# Fitting a helical minibinder to Cmr5

How do you cover greasy side chains when they sit among polar and charged ones? On Cmr5, a CRISPR type III-B/RAMP module-associated protein from Chloroflexota, this site mixes the aromatic W20, W115 and F119 with Q13, R14, R118 and E121. A binder has to bury nonpolar surface while leaving polar groups access to a partner or to water.

Target sequence: MTEQYTRQQTLQQRRAAHAWACVEQVPASIQKKYGSLVRGLPALVQSDGLGQTLAFLKAKAGGNADKEHMVAYNHIADWVSTELQADGDLLTWLLGRSTADYRRATAEALAYLNWLKRFAEAKGWQEEGQ

Starting binder, 71 residues: QKDSKSSKIFRKIIIKAAKQLLEELKKSDDPKRKKYILKAMQALFQILEDDNGDEFAEVYEEVKKVIKKLQ

All structures and outcomes here are computed, and none is measured. Each variant is built on the running best and compared with it.

## Along the two binder helices and the following loop

The predicted outcome of Q20K for engagement of the target is no real change. Binder Q20, in helix 1, lies against target W20 and hydrogen-bonds to it. Lysine keeps the packing but trades that bond for a salt bridge with target E24, while binder Y36 loses its bond to target R39. The gains and losses may simply cancel, and the starting design stays the running best.

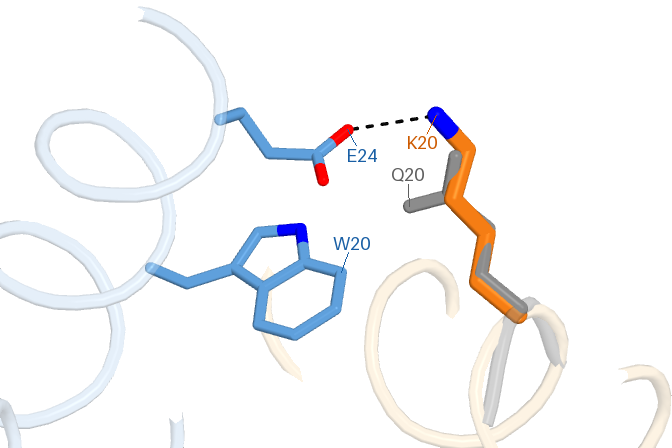
Q20K beside target W20 and E24, with the old side chain gray, the new one orange and target residues blue. Dashes in these pictures mark polar contacts in a single prediction; the description keeps to bonds found in a majority of the models.

D51E seems to leave predicted affinity intact. Binder D51, in the loop after helix 2, has no consistent partner, and the longer glutamate only grazes target Q13. The same charge with a little more reach apparently adds nothing, so the swap is dropped.

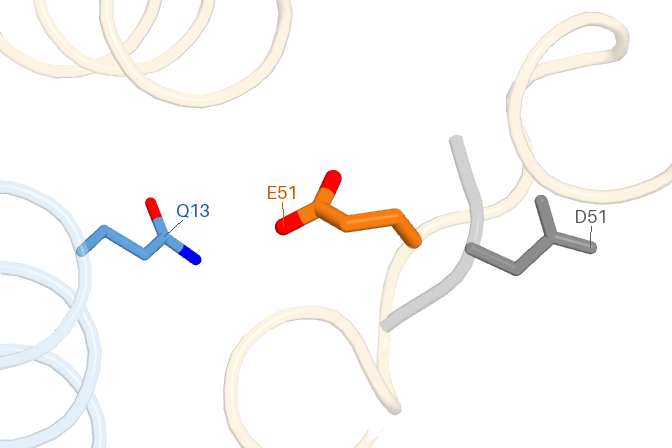
D51E with target Q13.

Swapping in A40M/A43I/E49Q is expected to leave a much weaker binder. In helix 2, binder A40 only brushes target R118 and A122, whereas methionine presses against both, plus W115 and F119. I43 keeps alanine's partners, target W115 and R118, and loop residue Q49 gains a hydrogen bond to target Y5.

Elsewhere, binder Q20 switches its bond from target W20 to E24, and binder Y36 lets go of target R39. Larger side chains may be wedging a close-fitting helix out of place, though no single swap can be blamed. None is kept.

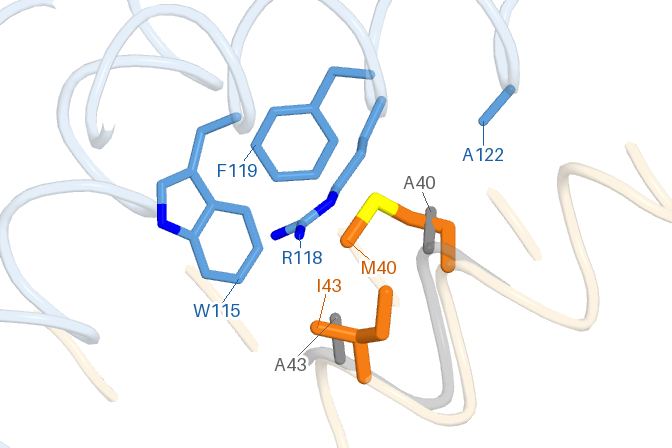
A40M and A43I against target W115, R118, F119 and A122.

For I47N, the predicted call is reduced binding. Binder I47, late in helix 2, nestles against target Q12, Q13 and W115. Asparagine preserves the backbone hydrogen bond to Q13 but packs only against Q12. A small polar amide is probably a poor cover for the tryptophan ring, and isoleucine stays.

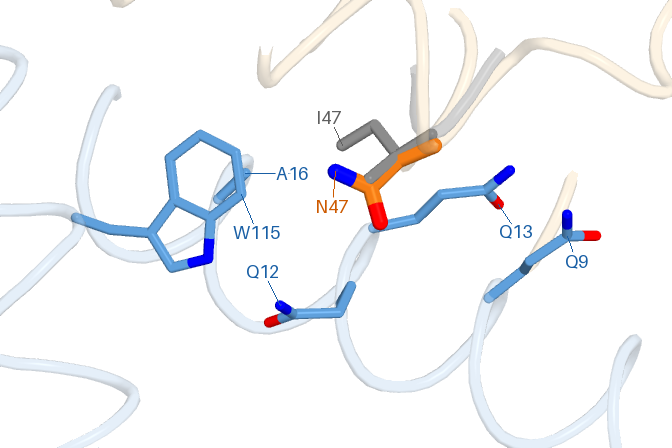
I47N among target Q9, Q12, Q13, A16 and W115.

The modeled complex suggests that R33Q does not change binding. Binder R33, early in helix 2, hydrogen-bonds to the backbone of target A122 and K123. Glutamine keeps the A122 bond and rests against target G124 instead of K123. The positive charge looks dispensable, but the running best is unchanged.

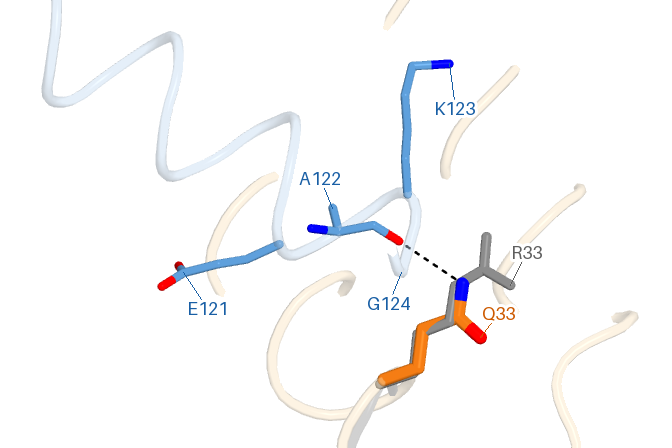
R33Q near target E121, A122, K123 and G124.

The computed outcome of L21V is a large loss. Both side chains, in binder helix 1, touch target W20. Binder Q20 loses its hydrogen bond to that tryptophan, and binder R33 shifts its packing from target K123 to G124. These small changes hardly explain so large a drop. Valine may be too short to fill the space beside the ring, and leucine is retained.

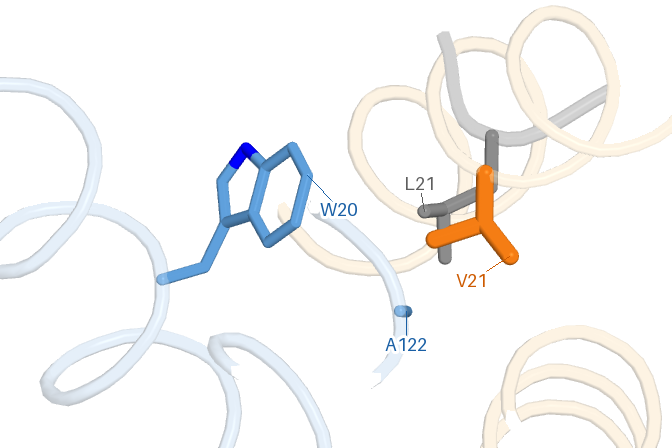
L21V with target W20 and A122.

## Around target Q13, R14 and W20

S6E/F10A/L44I seems to enhance predicted affinity. In binder helix 1, S6 has no regular partner, while E6 just reaches the oppositely charged target R14. Binder F10 spans target Q13, R14 and A17, but alanine packs only on R14. In helix 2, I44 keeps leucine's contact with target F119 and gives up W115.

Meanwhile, binder R11 now lies against target Y5 and hydrogen-bonds to Q13, and binder K32 bonds to the backbone of target Q130. Removing the bulky ring may let helix 1 settle better, but the swaps are not tested separately. All three enter the new running best.

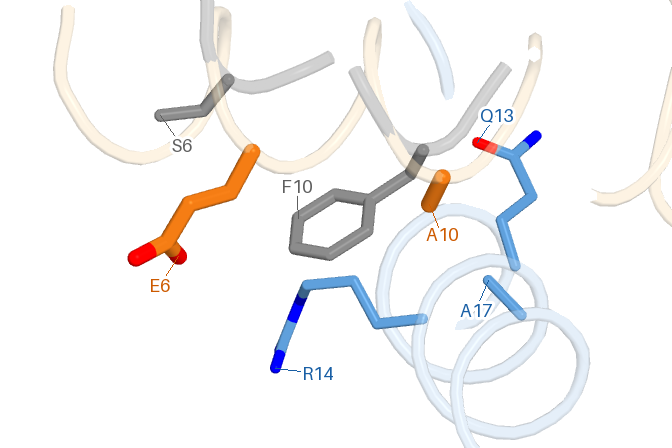
F10A and S6E facing target Q13, R14 and A17.

Swapping in S7V should leave an equally good binder in the model. Binder S7, early in helix 1, touches target T10, and valine extends that contact to R14. Binder R11 loses its bond to target Q13, perhaps offsetting the extra packing. Serine stays.

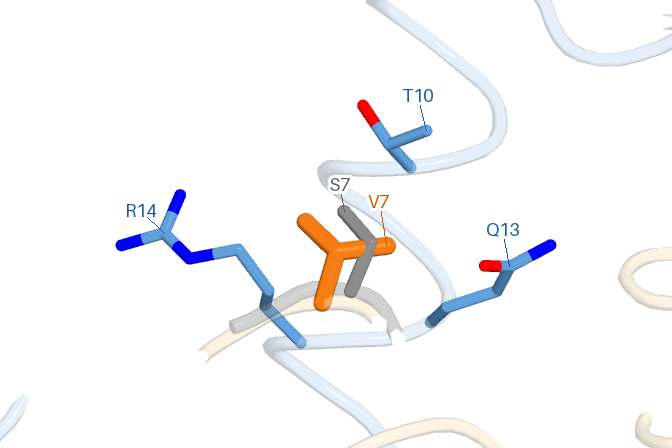
S7V beside target T10, Q13 and R14.

For L21F, the prediction is no effect on binding. Where binder L21 meets only target W20, phenylalanine also reaches F119 and A122. Binder S7 gains a bond to target Q13, but binder R11 loses its bond there, as does binder Q20 at target W20. That last loss also accompanies L21V, so it is unlikely to explain valine's penalty. Position 21 seems to tolerate extra bulk better than trimming, and leucine remains.

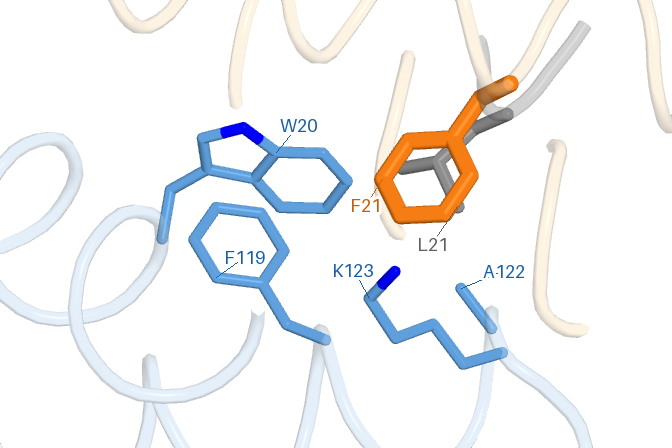
L21F among target W20, F119, A122 and K123.

The modeled complex suggests that R11T/A17M/E49A greatly loosens binding. Binder T11 keeps arginine's hydrogen bond to target Q13 but loses its packing on Y5 and Q13. In the loop, binder A49 skims target Q9 and Q13, where glutamate has no stable contact. Binder A17, in helix 1, sits against target W20, and methionine pushes on to F119.

At the same time, binder A40 and I44 come off target F119, and binder I14 comes off target A16. Methionine may be displacing its neighbors, although this variant cannot isolate it. The set is discarded.

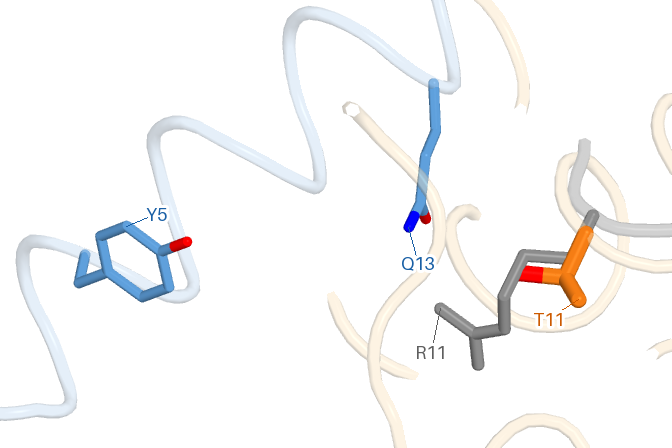
R11T with target Y5 and Q13.

## The rim near target E121 and A122

The predicted outcome of L21I/R33Y/Y36D is essentially no change. Binder I21 adds target F119 and A122 to leucine's W20 contact. It is branched like valine, so shortness looks the likelier problem with L21V. Binder Y33 hydrogen-bonds to the backbone of target A122 and G124, where arginine uses A122 and K123.

In helix 2, binder D36 loses tyrosine's bond to target R39 and brings a negative charge close to target E121. Either this rim is forgiving or the swaps compensate for one another. None is carried forward.

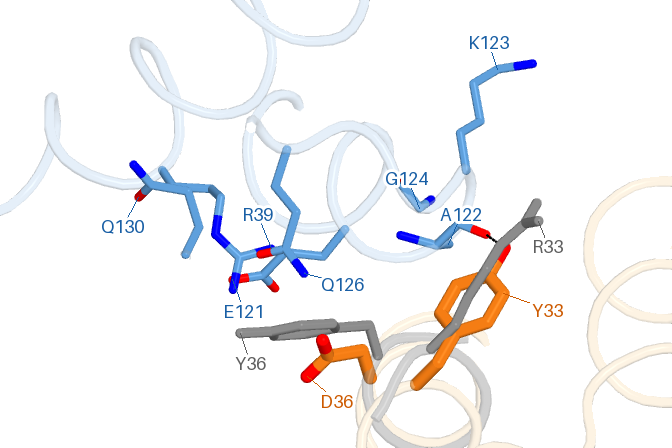
R33Y and Y36D near target R39, E121, A122, K123, G124, Q126 and Q130.

R11V/R33N/Y36R appears to leave computed affinity where it is. Binder V11 still packs on target Q13, but loses arginine's hydrogen bond there and its contact with Y5. Binder N33 gives up the backbone bonds and only skirts the rim. Binder R36 lies against target E121 and Q126, without tyrosine's bond to R39. These polar contacts look expendable, which also makes position 11 a less likely culprit in R11T/A17M/E49A. The running best stands.

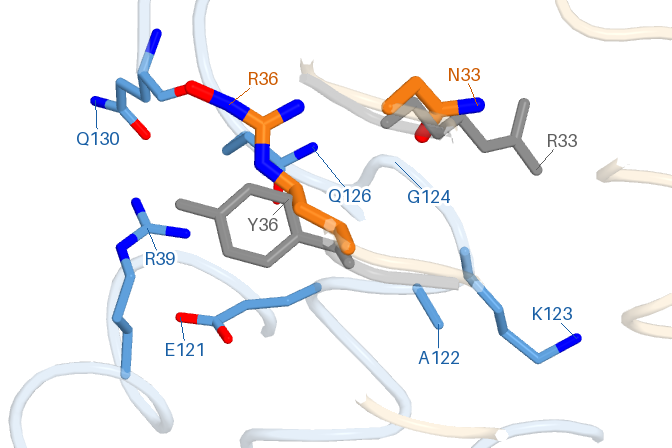
Y36R and R33N near target R39, E121, A122, K123, G124, Q126 and Q130.

## Near target Y5 and around the edges

Swapping in D50G is predicted to give a stronger binder. Binder D50, in the loop, makes glancing contact with target E3 and Y5, while glycine has no lasting contact at all. Its neighbors do the work: binder L48 and D51 now pack against target Y5, and the backbone of binder E49 bonds to target Q9. Binder R11 withdraws from target Y5 and Q13.

Glycine allows backbone angles that other residues disfavor, so it may let the loop turn toward the target. Removing an acid near target E3 could also help. D50G joins the running best.

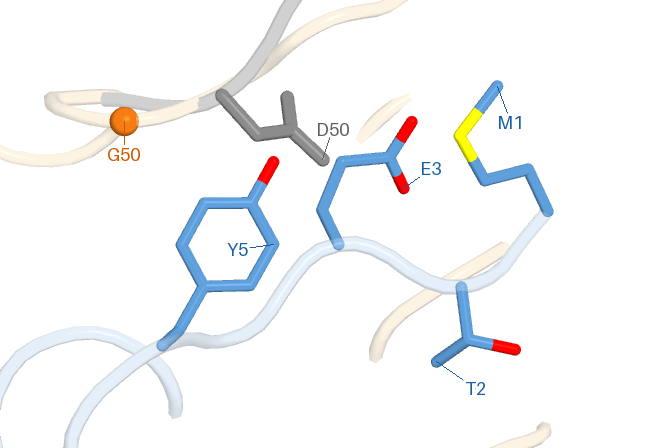
D50G beside target M1, T2, E3 and Y5.

For K2S, the predicted call is unchanged binding. Binder position 2, at the start of helix 1, makes no sustained contact with the target as either residue, so there is little to gain or lose. Lysine stays.

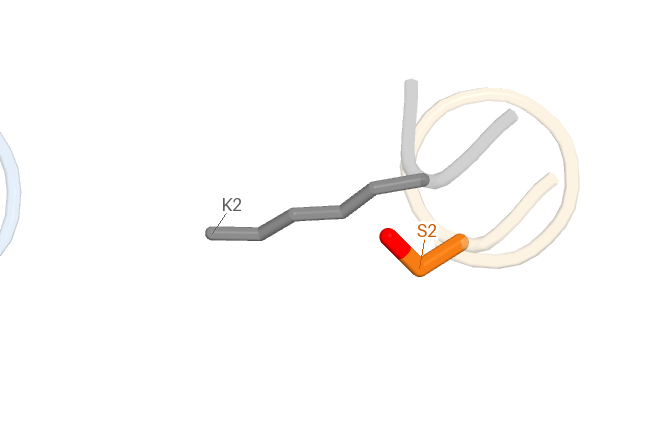
K2S, with no target residue close enough to be drawn.

The modeled complex suggests that Y36N makes no real difference to binding. In this running best, binder Y36 only leans on target E121, and asparagine does the same. The aromatic ring appears unnecessary, but the swap brings no gain and is dropped.

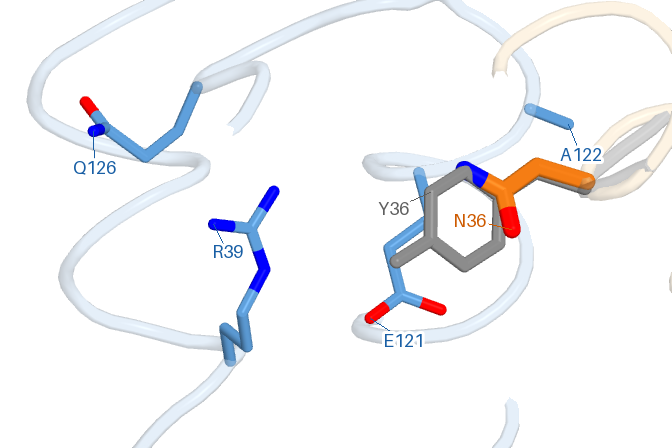
Y36N near target R39, E121, A122 and Q126.

The computed outcome of K32Y/I37D/L48A is a severe loss. All three positions are in binder helix 2, where K32 grazes target Q126, I37 packs on target A122, and L48 covers target Y5 and Q13. The variant cannot be placed reliably on the target, so its contacts are unknown. Putting a charge against A122 and removing leucine's packing are both plausible causes, and the tyrosine cannot be ruled out. The set is not kept.

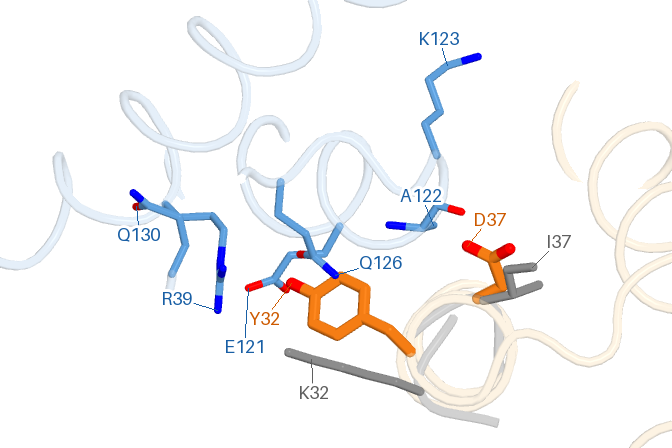
K32Y and I37D, laid onto the earlier design's pose, with target R39, E121, A122, K123, Q126 and Q130.

## What this target wants from a binder

The best design overall carries S6E/F10A/L44I/D50G. It is predicted to bind better than the start, with a confidently modeled interface.

Final binder: QKDSKESKIARKIIIKAAKQLLEELKKSDDPKRKKYILKAMQAIFQILEGDNGDEFAEVYEEVKKVIKKLQ

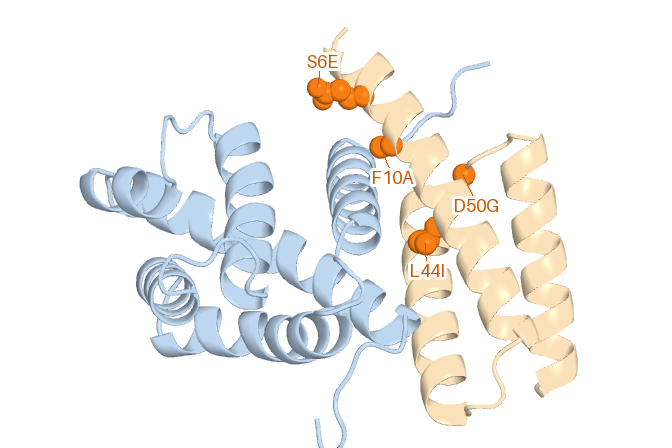
The whole final complex, with the target pale blue, the binder pale orange and side chains that differ from the start as orange spheres.

The predictions favor a closely fitted, nonpolar binder face. On helix 1, binder I13, I14, A17 and L21 cover the patch formed by target Q13, A16, A17 and W20, and position 21 seems to need a hydrophobic side chain larger than valine. On helix 2, binder I47 suits target W115 better than asparagine does, while binder I37, I44 and L48 cover target A122, F119 and Y5, respectively.

The models also favor alanine at binder positions 10, 17, 40 and 43, though that evidence comes only from combined swaps. Glycine at binder position 50 has direct support, probably because it lets the loop approach target Y5 and Q9. Binder positions 2, 7, 11, 20, 33 and 36 look more permissive.

The predictions argue against crowding the alanine positions, shortening binder L21, or putting polar or charged groups in place of the packed isoleucines. Extra contacts alone do not make a design better at this site.